Tuning a minibinder against a B3 domain protein from Striga hermonthica

A histidine on a beta strand, with a cluster of glutamates to one side and a stretch of greasy residues to the other, was the landmark of this site. It belonged to a TF-B3 domain-containing protein from Striga hermonthica, and the sequence used may be just one domain of that protein. The binder was a 94-residue minibinder. All the structures and binding effects here came from computation, and none was measured.

Target sequence: MLCPSKVTLPSFLAIISSSEDDWREWLPLPAEIYKEYDGLLPRACRLTTIDGEEYEATMGLKNGQLSLIEGWENFMDSESIEYGFHLEFYRHSLFDFEIEIMDENGCEREPIGSFTLDMKRTHVERARLFIPMQFWRDHIEGDYADTSVAYLLIGKRKYELEVVEGHGNKLLQRGEARSFMDDNEIVENCSYKFCLVPGELIRFKVYLSSFM

Starting binder: MKIDYELFEKFLKSKSEEDAKEFSRYLYKEFIYLVSSKELSEKEKEEKRKELIKIAKYFIKELKKLKYYKQIRILRRILRRLENYDELIVVIVN

Folding the sequences together gives this model.
């Protein structure tokens, strides 16, 4: 007797092709999947990016059409999804979606830019991270409405740090800076790569460079 | 309706990653047109599907020789969807 295979829900591709309506506020879902949700709405859905960022949106009916409604705009804004982008929805359950975000060319989004920090003892001890002056000018200055905070994403963890100015550079410190260092066992004499990801907020994905 | 091979010929001459990227983008846009078009008949869609499969396979072979792995990944995704076209679920957000 063969073991039963785990049934997987079909994925679907959403194409953002309109520039003129309220697609940012809600997302229509394919009619083909409607029967799977009949009688189960409205319901909160978990949306997770391939990078592990989590969002919540309500699934329900809008004008008789299966849709993601409450929370969808926040996802769109937080991930800087633009006209022409394509979103692949992988359904891990009826209400758990993993979303792959692609530009209009089918390309995975690249980091806007990156820099590497060689951790010194004082950086770890004082929970301070320097953003190189040239990186800030090239990729951040003038491009964000709020430059007082930045976020570090490492593994499935997210940390909010304050952005302050020191020694002609911008520093990330305070807030959850100590937790970032301690939780992730950040140590001196290792190098870490900080990749600025697309979005309305200053967010860096952090990787150990020396041992990757 | 027909694939324009000018960009592909440019890539074949140059072998450059930039020209490979350009043709990859072109093929992806043609795939999106195939899945989203209201203007193409089912027969026209099938003809385009078959043509895209052929060129994608040929392009991948050339990309492998040059080790342009990002473009290979994009084209394999397109190819998988073209070969399983009857299982494709798409919503067009107007």
């Amino acid at each position: 007797m063969l073991c039963p295979s785990k049934v997987t829900l079909p994925s679907f591709l959403a194409i953002i092709s309109s520039s003129e309506d309220d697609w940012r506020e809600w997302l229509p879902l394919p009619a083909e999947i409607y029967k799977e949700y009949d009688g189960l709405l409205p319901r909160a859905c978990r949306l997770t990016t391939i990078d592990g960022e989590e969002y919540e949106a309500t699934m329900g009916l809008k004008n008789g059409q299966l849709s993601l409604i409450e929370g969808w705009e926040n996802f769109m804004d937080s991930e800087s999804i633009e006209y022409g982008f394509h979103l692949e929805f992988y359904r891990h359950s009826l209400f758990d979606f993993e979303i792959e975000i692609m530009d209009e060319n089918g390309c995975e989004r690249e980091p806007i830019g990156s820099f590497t920090l060689d951790m010194k003892r004082t950086h770890v001890e004082r929970a301070r991270l320097f953003i190189p002056m040239q990186f800030w000018r090239d990729h951040i200055e003038g491009d964000y409405a709020d430059t007082s905070v930045a976020y570090l994403l490492i593994g499935k963890r997210k940390y909010e740090l304050e952005v302050v100015e020191g020694h002609g550079n911008k520093l990330l410190q305070r807030g959850e800076a100590r937790s970032f260092m301690d939780d992730n066992e950040i140590v001196e004499n290792c190098s870490y790569k900080f990749c600025l990801v697309p979005g309305e907020l200053i967010r860096f994905k952090v990787y150990l460079s020396s041992f990757m | 309706m027909k694939i324009d091979y000018e960009l592909f010929e440019k890539f074949l001459k140059s072998k450059s990653e930039e020209d490979a990227k350009e043709f990859s983008r072109y093929l992806y846009k043609e795939f999106i047109y195939l899945v989203s078009s209201k203007e193409l008949s089912e027969k026209e869609k099938e003809e385009k599907r078959k043509e895209l499969i052929k060129i994608a396979k040929y392009f991948i072979k050339e990309l492998k020789k040059l080790k342009y792995y990002k473009q290979i990944r994009i084209l394999r995704r397109i190819l998988r969807r073209l070969e399983n076209y009857d299982e494709l679920i798409v919503v067009i957000v107007n």

In the starting model, the binder's second helix set Tyr28 and Ile32 against that histidine, the target's His86. Its fourth helix offered Lys70, Arg77 and Arg81 to the target's glutamates. Its C-terminal strand paired with the target's backbone at Leu13, Ile15 and Ser17. Every substitution was made in the binder, on top of the current lead, meaning the best design up to that point.

Trial 1 changed tyrosine 28 to lysine and isoleucine 32 to lysine, giving what was predicted to be a poorer binder than the starting design. Tyr28 had hydrogen bonded to the target's His86 and lain along its Glu104 to Gly106 loop, while Ile32 covered the target's Ile15 and His86. The variant could not be placed reliably, so its contacts were unknown. Flexible, charged lysines may have been poor cover for that surface. The starting design stayed.

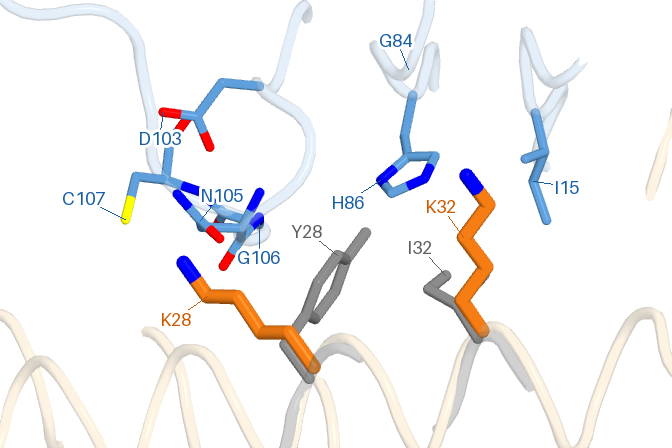
Tyrosine 28 to lysine and isoleucine 32 to lysine, laid onto the earlier design's pose near the target's Ile15, His86 and Asn105, with old side chains gray, new ones orange and target residues blue. Throughout, dashed lines are the polar contacts of just the one model drawn; the text goes by what most predictions agree on, which may be fewer bonds.

Trial 2 combined arginine 25 to alanine, tyrosine 28 to aspartate and isoleucine 89 to threonine. The short version was no expected change in binding. Ala25 still touched the target's Asn105, which gained a hydrogen bond from binder Lys29. Asp28 kept the hydrogen bond to the target's His86 and added one to the Gly106 backbone. Thr89 kept its strand pairing but lost the target's Pro10 and Glu32. Gains and losses may have cancelled, and nothing was carried forward.

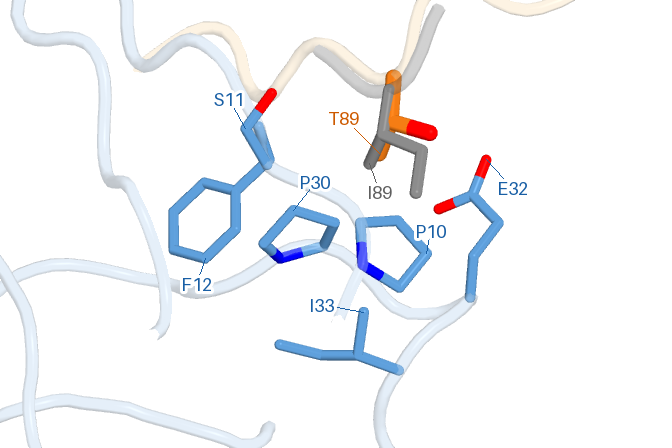
Isoleucine 89 to threonine, beside the target's Pro10, Phe12, Pro30 and Glu32.

Trial 3, leucine 75 to methionine with arginine 81 to tryptophan, was predicted to improve binding by a large margin. Arg81 had formed a salt bridge with the target's Glu88. Trp81 instead spread across the target's Leu13, Glu88 and Met102, and binder Arg80 took over the salt bridge. A broad ring suits leucine and methionine, so the design seemed to gain hydrophobic contact without giving up its charge pair. Position 75 had no lasting target contact either way, though its share was not tested separately. This became the current lead.

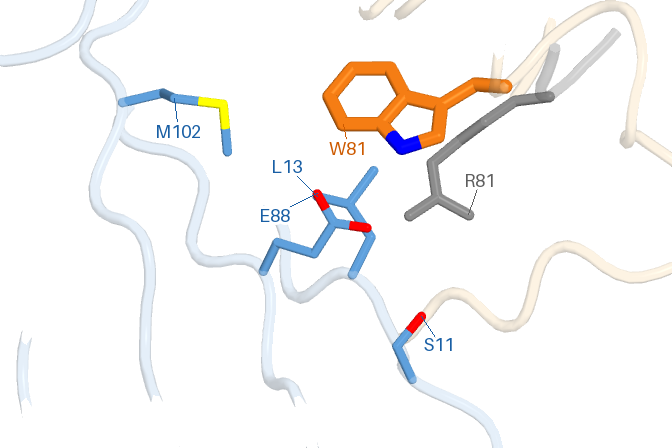
Arginine 81 to tryptophan, with the target's Leu13, Glu88 and Met102.

In trial 4, with phenylalanine 31 to tryptophan and valine 90 to threonine, the predicted grip on the target loosened sharply. Trp31 only grazed the target's Leu13 and His86. Val90 had rested on the target's Ile15, a contact Thr90 lost, and binder Trp81 came off the target's Glu88. A hydroxyl may have suited the isoleucine badly, or the larger ring may have disturbed the packing nearby. Both were dropped.

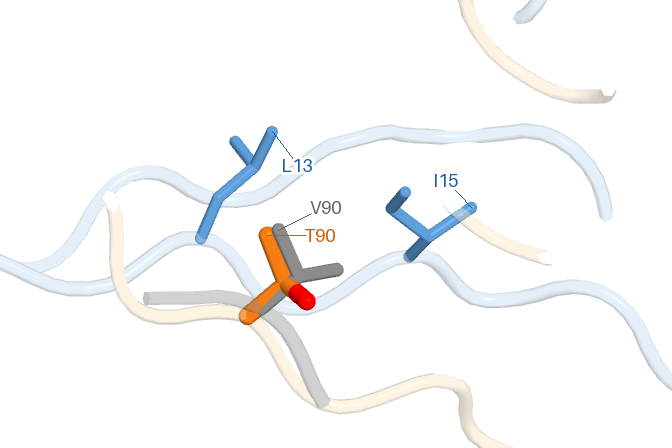
Valine 90 to threonine, near the target's Leu13 and Ile15.

Trial 5 took tyrosine 28 to asparagine and tryptophan 81 to valine, and was expected to give a far poorer binder than the current lead. No trustworthy binding arrangement emerged. The rings over the target's His86 and its Leu13/Met102 patch had gone together. Since a small aspartate had been tolerated at position 28 in trial 2, I suspected the loss of tryptophan more, but that was inference. Neither substitution was kept.

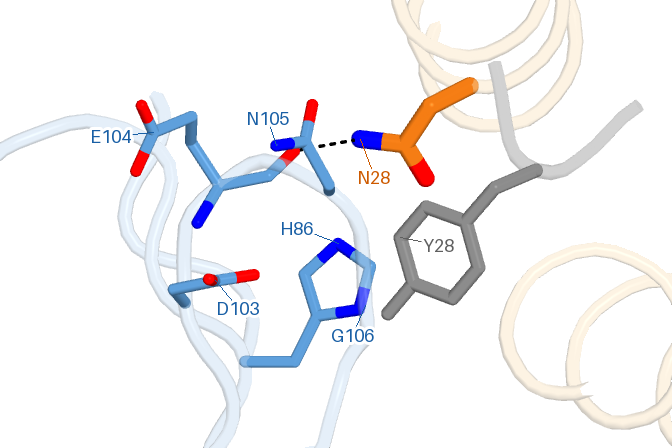
Tyrosine 28 to asparagine, by the target's His86, Glu104, Asn105 and Gly106.

Trial 6 brought glutamate 30 to glutamine, isoleucine 53 to methionine and isoleucine 89 to leucine, and the prediction was better binding. Positions 30 and 53 stayed clear of the target. Leu89 met the target's Phe12, Pro30 and Glu32 just as isoleucine had. Elsewhere, binder Arg80 gained a hydrogen bond to the target's Tyr90, and Trp81 gained one to its Glu88. That hinted at a small resettling of the interface, with no single substitution clearly responsible. All three entered the current lead.

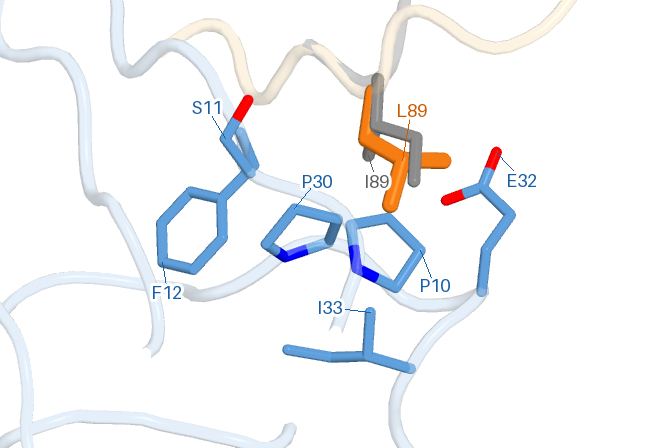
Isoleucine 89 to leucine, against the target's Phe12, Pro30 and Glu32.

Trial 7, lysine 21 to glutamate with leucine 89 to glutamate, was expected to impair binding. Glu21 merely brushed the target's Cys107. Glu89 held the backbone pairing, but it lost the target's Phe12 and put a negative charge close to the target's Glu32. Trading a hydrophobic contact for repulsion was a plausible cause, and the pair was discarded.

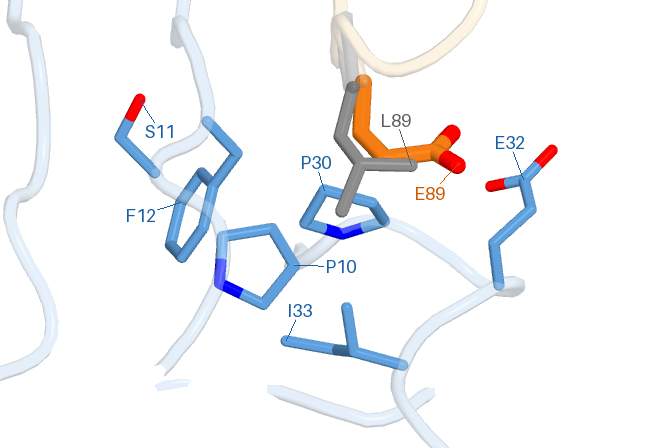
Leucine 89 to glutamate, near the target's Phe12, Pro30 and Glu32.

With isoleucine 74 to glutamine and valine 91 to methionine in trial 8, the modelled grip weakened greatly. Ile74 had leaned on the target's Gly106 and Cys107, whereas Gln74 hydrogen bonded to the Asn105 backbone. Met91 kept the strand pairing but lost the target's Ala14. Binder Tyr28, Ile32 and Leu89 also shed contacts, suggesting that the fit had shifted across the site. The current lead stood.

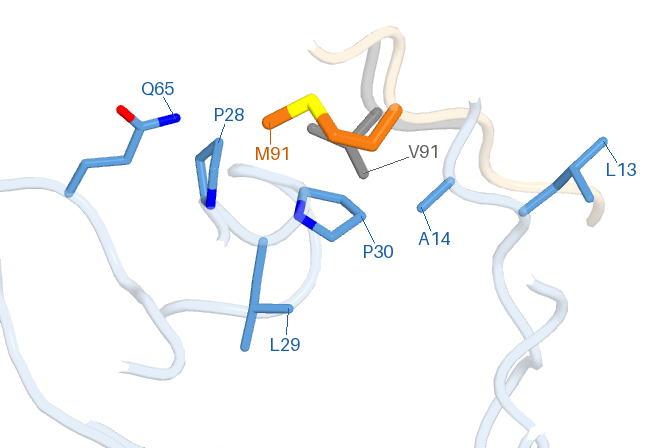
Valine 91 to methionine, among the target's Ala14, Pro28, Leu29 and Pro30.

Trial 9 swapped tyrosine 28 to phenylalanine and phenylalanine 31 to tyrosine, and the predicted result was a poorer binder than the current lead. Phe28 covered the same target residues but, lacking a hydroxyl, could not hydrogen bond to His86. Tyr31 still only skimmed the target's Leu13. Aspartate had kept the His86 bond in trial 2, so that bond may have mattered more than the ring, although position 31 could also have contributed. The swap was not kept.

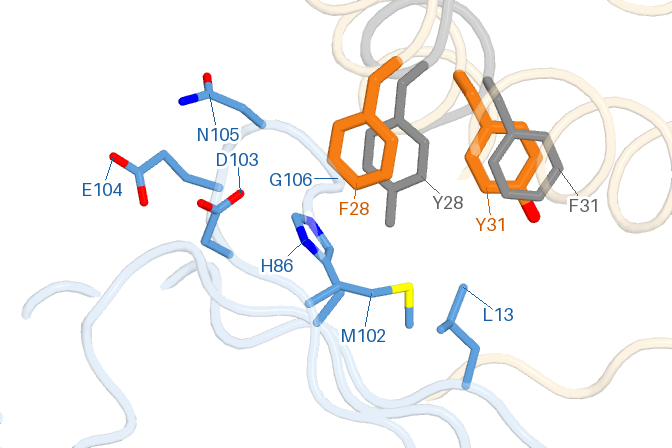
Tyrosine 28 to phenylalanine and phenylalanine 31 to tyrosine, with the target's Leu13, His86 and Asn105.

Trial 10 paired arginine 77 to histidine with valine 91 to tryptophan. In short, computed binding was much worse. Arg77 had formed salt bridges with the target's Glu100 and Glu108, and Val91 had nestled among its Ala14, Pro28, Leu29 and Pro30. The variant found no dependable placement. Histidine is shorter than arginine and mostly neutral, and tryptophan was plausibly too big for the valine's niche. Both were set aside.

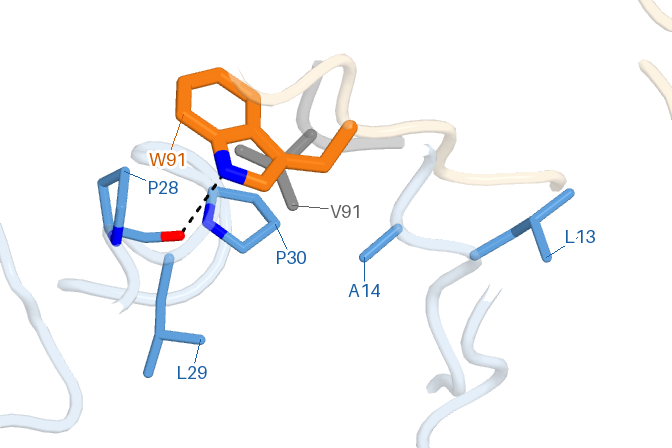
Valine 91 to tryptophan, by the target's Ala14, Pro28, Leu29 and Pro30.

Trial 11, arginine 25 to alanine with serine 36 to threonine, was predicted to improve binding. Ser36 had made no steady contact, but Thr36 reached the target's Ile15, presumably through its extra methyl group. Ala25 stayed against the target's Asn105 and, as in trial 2, binder Lys29 gained a hydrogen bond to that asparagine. Binder Arg73 also settled against the target's Glu108. Both substitutions went into the current lead.

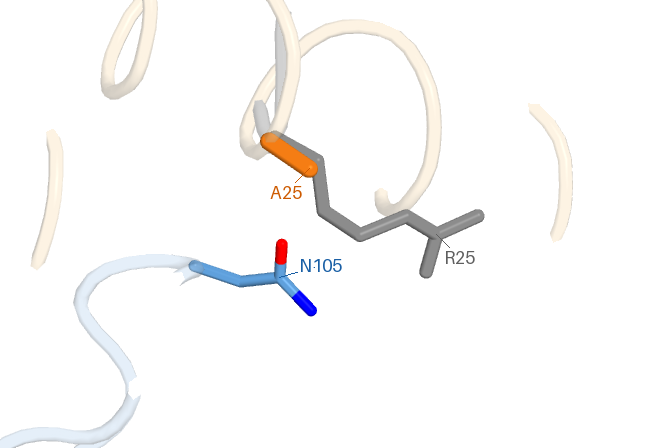
Arginine 25 to alanine, next to the target's Asn105.

In trial 12, isoleucine 32 to threonine and arginine 77 to threonine left the predicted grip neither tighter nor looser. Thr77 gave up the salt bridges to the target's Glu100 and Glu108. Thr32, however, added a hydrogen bond to the target's His86, while binder Phe31 and Val35 closed onto the target's Leu13 and Ile15. Either those gains compensated or Arg77 mattered less than its contacts implied. The current lead was retained.

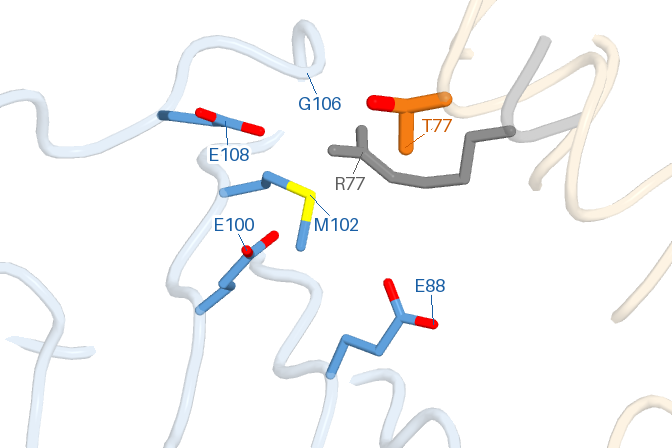
Arginine 77 to threonine, facing the target's Glu100, Met102 and Glu108.

Trial 13 changed arginine 73 to histidine and arginine 77 to histidine, yielding what was modelled as a poorer binder than the current lead. Arg73 had paired with the target's Glu108 and Glu110, but His73 only grazed Glu100. His77 offered a hydrogen bond to the target's Glu100 in place of its salt bridges. Read alongside trial 12, this suggested that the acidic patch could spare Arg77 more easily than both arginines. The histidines were dropped.

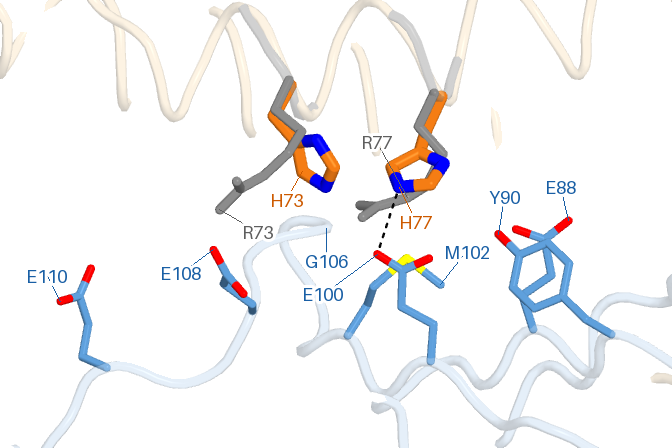
Arginine 73 to histidine and arginine 77 to histidine, opposite the target's Glu100, Glu108 and Glu110.

For trial 14, valine 91 to leucine and isoleucine 92 to methionine, the prediction came down to worse binding. Leu91 picked up the target's Leu27 but lost Leu29 and Pro30. Met92 made firmer contact with the target's Ile15, while binder Thr36 lost its own there and Val93 left the target's Pro28. As with methionine and tryptophan, a larger residue at 91 seemed to fit less well than compact, strand-favoring valine. Neither was adopted.

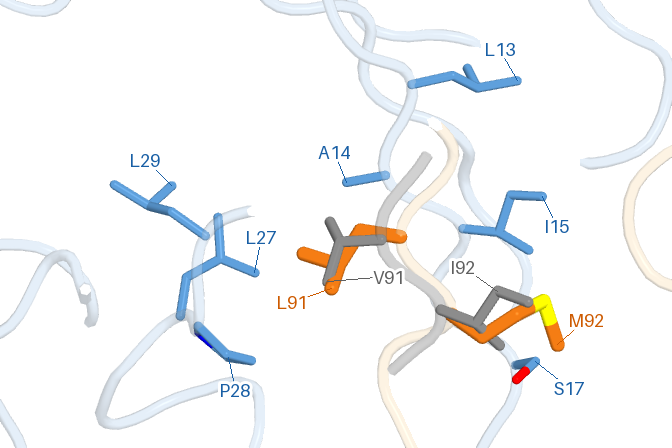
Valine 91 to leucine and isoleucine 92 to methionine, with the target's Ile15, Leu27, Pro28 and Leu29.

Trial 15 combined glutamate 22 to phenylalanine, alanine 25 to arginine and isoleucine 92 to leucine, which was expected to impair binding severely. Phe22 stayed off the target, Arg25 touched the target's Asn105 as alanine had, and Leu92 pressed more firmly on the target's Ile15. Binder Val93 gained contacts, while Arg73 eased off the target's Glu108. These changes did not explain so large a drop. The current lead stayed.

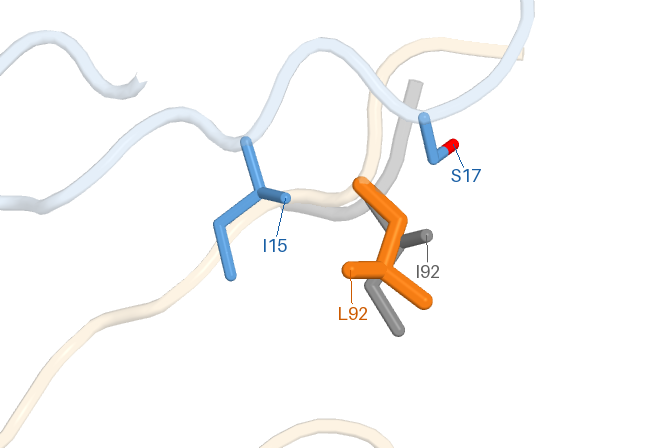
Isoleucine 92 to leucine, beside the target's Ile15 and Ser17.

In trial 16, with threonine 36 to alanine, leucine 89 to lysine and valine 93 to isoleucine, the computed grip loosened. Ala36 no longer reached the target's Ile15. Lys89 lay along the target's Phe12, Pro30, Glu32 and Ile33 without forming a salt bridge. Ile93 stayed on the target's Ile16 and Trp23 but traded Pro28 for Leu27. The lost Ile15 contact and a charge on a largely greasy surface were both plausible costs. None was carried forward.

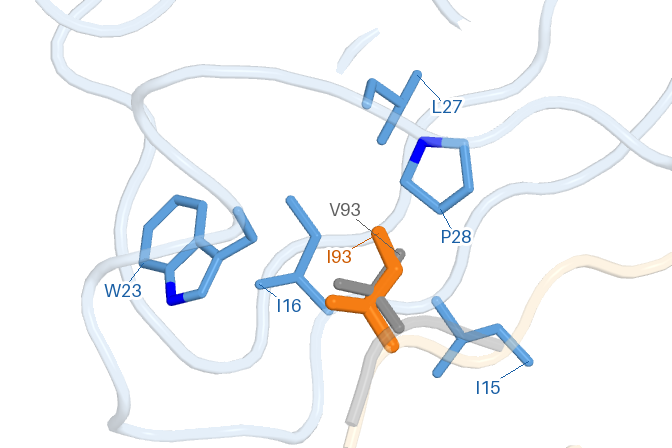
Valine 93 to isoleucine, near the target's Ile16, Trp23, Leu27 and Pro28.

Trial 17 took isoleucine 78 to valine and leucine 82 to alanine, and was predicted to give a better binder than the current lead. Neither position held a steady target contact before or after, and binder Arg77 even lost its hydrogen bond to the target's Gly106 backbone. The contacts did not account for the gain, though smaller side chains may have let the fourth helix settle differently. This became the current lead.

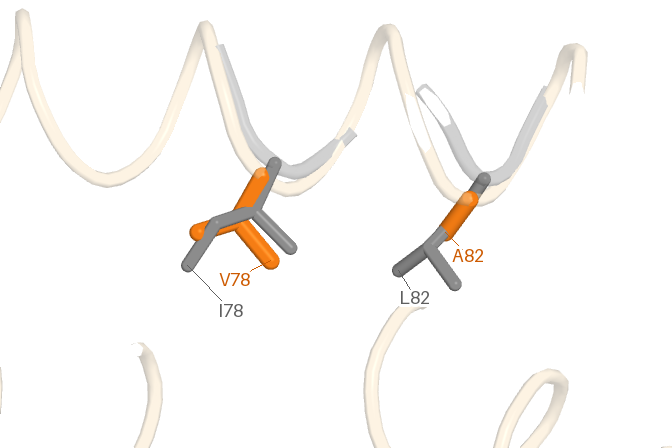
Isoleucine 78 to valine and leucine 82 to alanine, with no target residue close enough to be drawn.

Trial 18 took arginine 77 to glutamine, isoleucine 92 to alanine and asparagine 94 to tyrosine. The short version was far worse predicted binding. Gln77 replaced the salt bridges with a hydrogen bond to the target's Glu100, Ala92 made only glancing contact, and Tyr94 lost the asparagine's hydrogen bond to the target's Ser17. Given trial 12, I would not blame position 77 alone, and the end of the strand may have suffered too. All three were dropped.

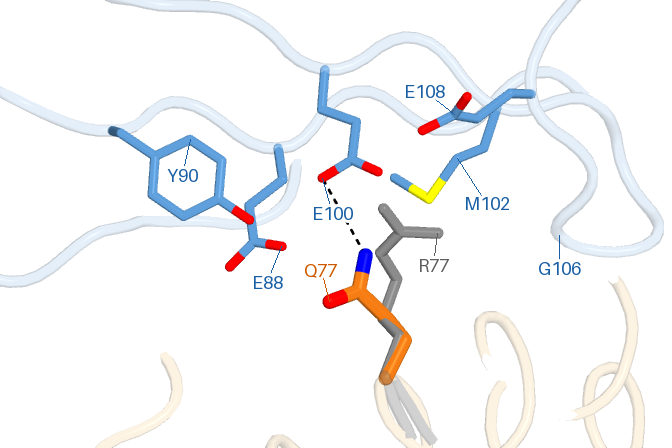
Arginine 77 to glutamine, with the target's Glu100, Met102 and Glu108.

The best design overall was the one from trial 17, which carried the substitutions of trials 3, 6, 11 and 17. It was predicted to bind far better than the start, with a confidently modelled interface.

Final binder: MKIDYELFEKFLKSKSEEDAKEFSAYLYKQFIYLVTSKELSEKEKEEKRKELMKIAKYFIKELKKLKYYKQIRIMRRVLRWAENYDELLVVIVN

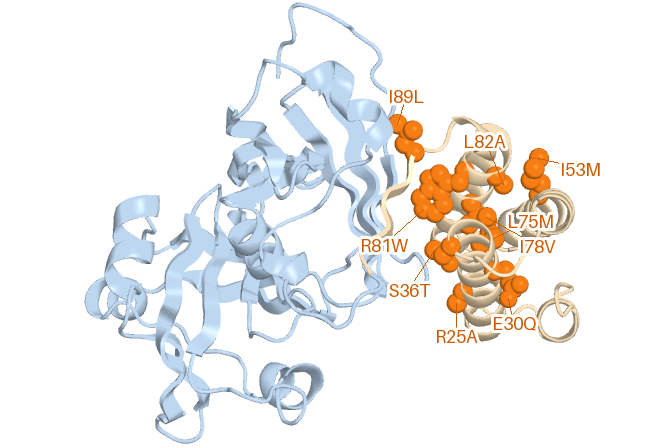
The whole final complex, with the target pale blue, the binder pale orange and the side chains that differ from the start shown as orange spheres.

Because substitutions always came in groups, the preferences at single positions remained inferences. The predictions favored a binder strand paired with the target's Leu13 to Ser17 stretch, with an uncharged residue such as leucine at 89, valines at 90, 91 and 93, and asparagine at 94. On the fourth helix they favored tryptophan at 81 over the target's Leu13 and Met102, isoleucine at 74 against its loop, and positive side chains at 70, 73, 77 and 80 facing its glutamates. Smaller residues at 78 and 82, behind the interface, also did well. On the second helix they favored a hydrogen bond from position 28 to the target's His86, isoleucine or threonine at 32, alanine at 25, and threonine at 36 against the target's Ile15.

The predictions argued against anything larger than valine at 91, either charge at 89, a polar residue at 90, lysines at 28 and 32 together, and removing both Arg73 and Arg77 from the acidic patch.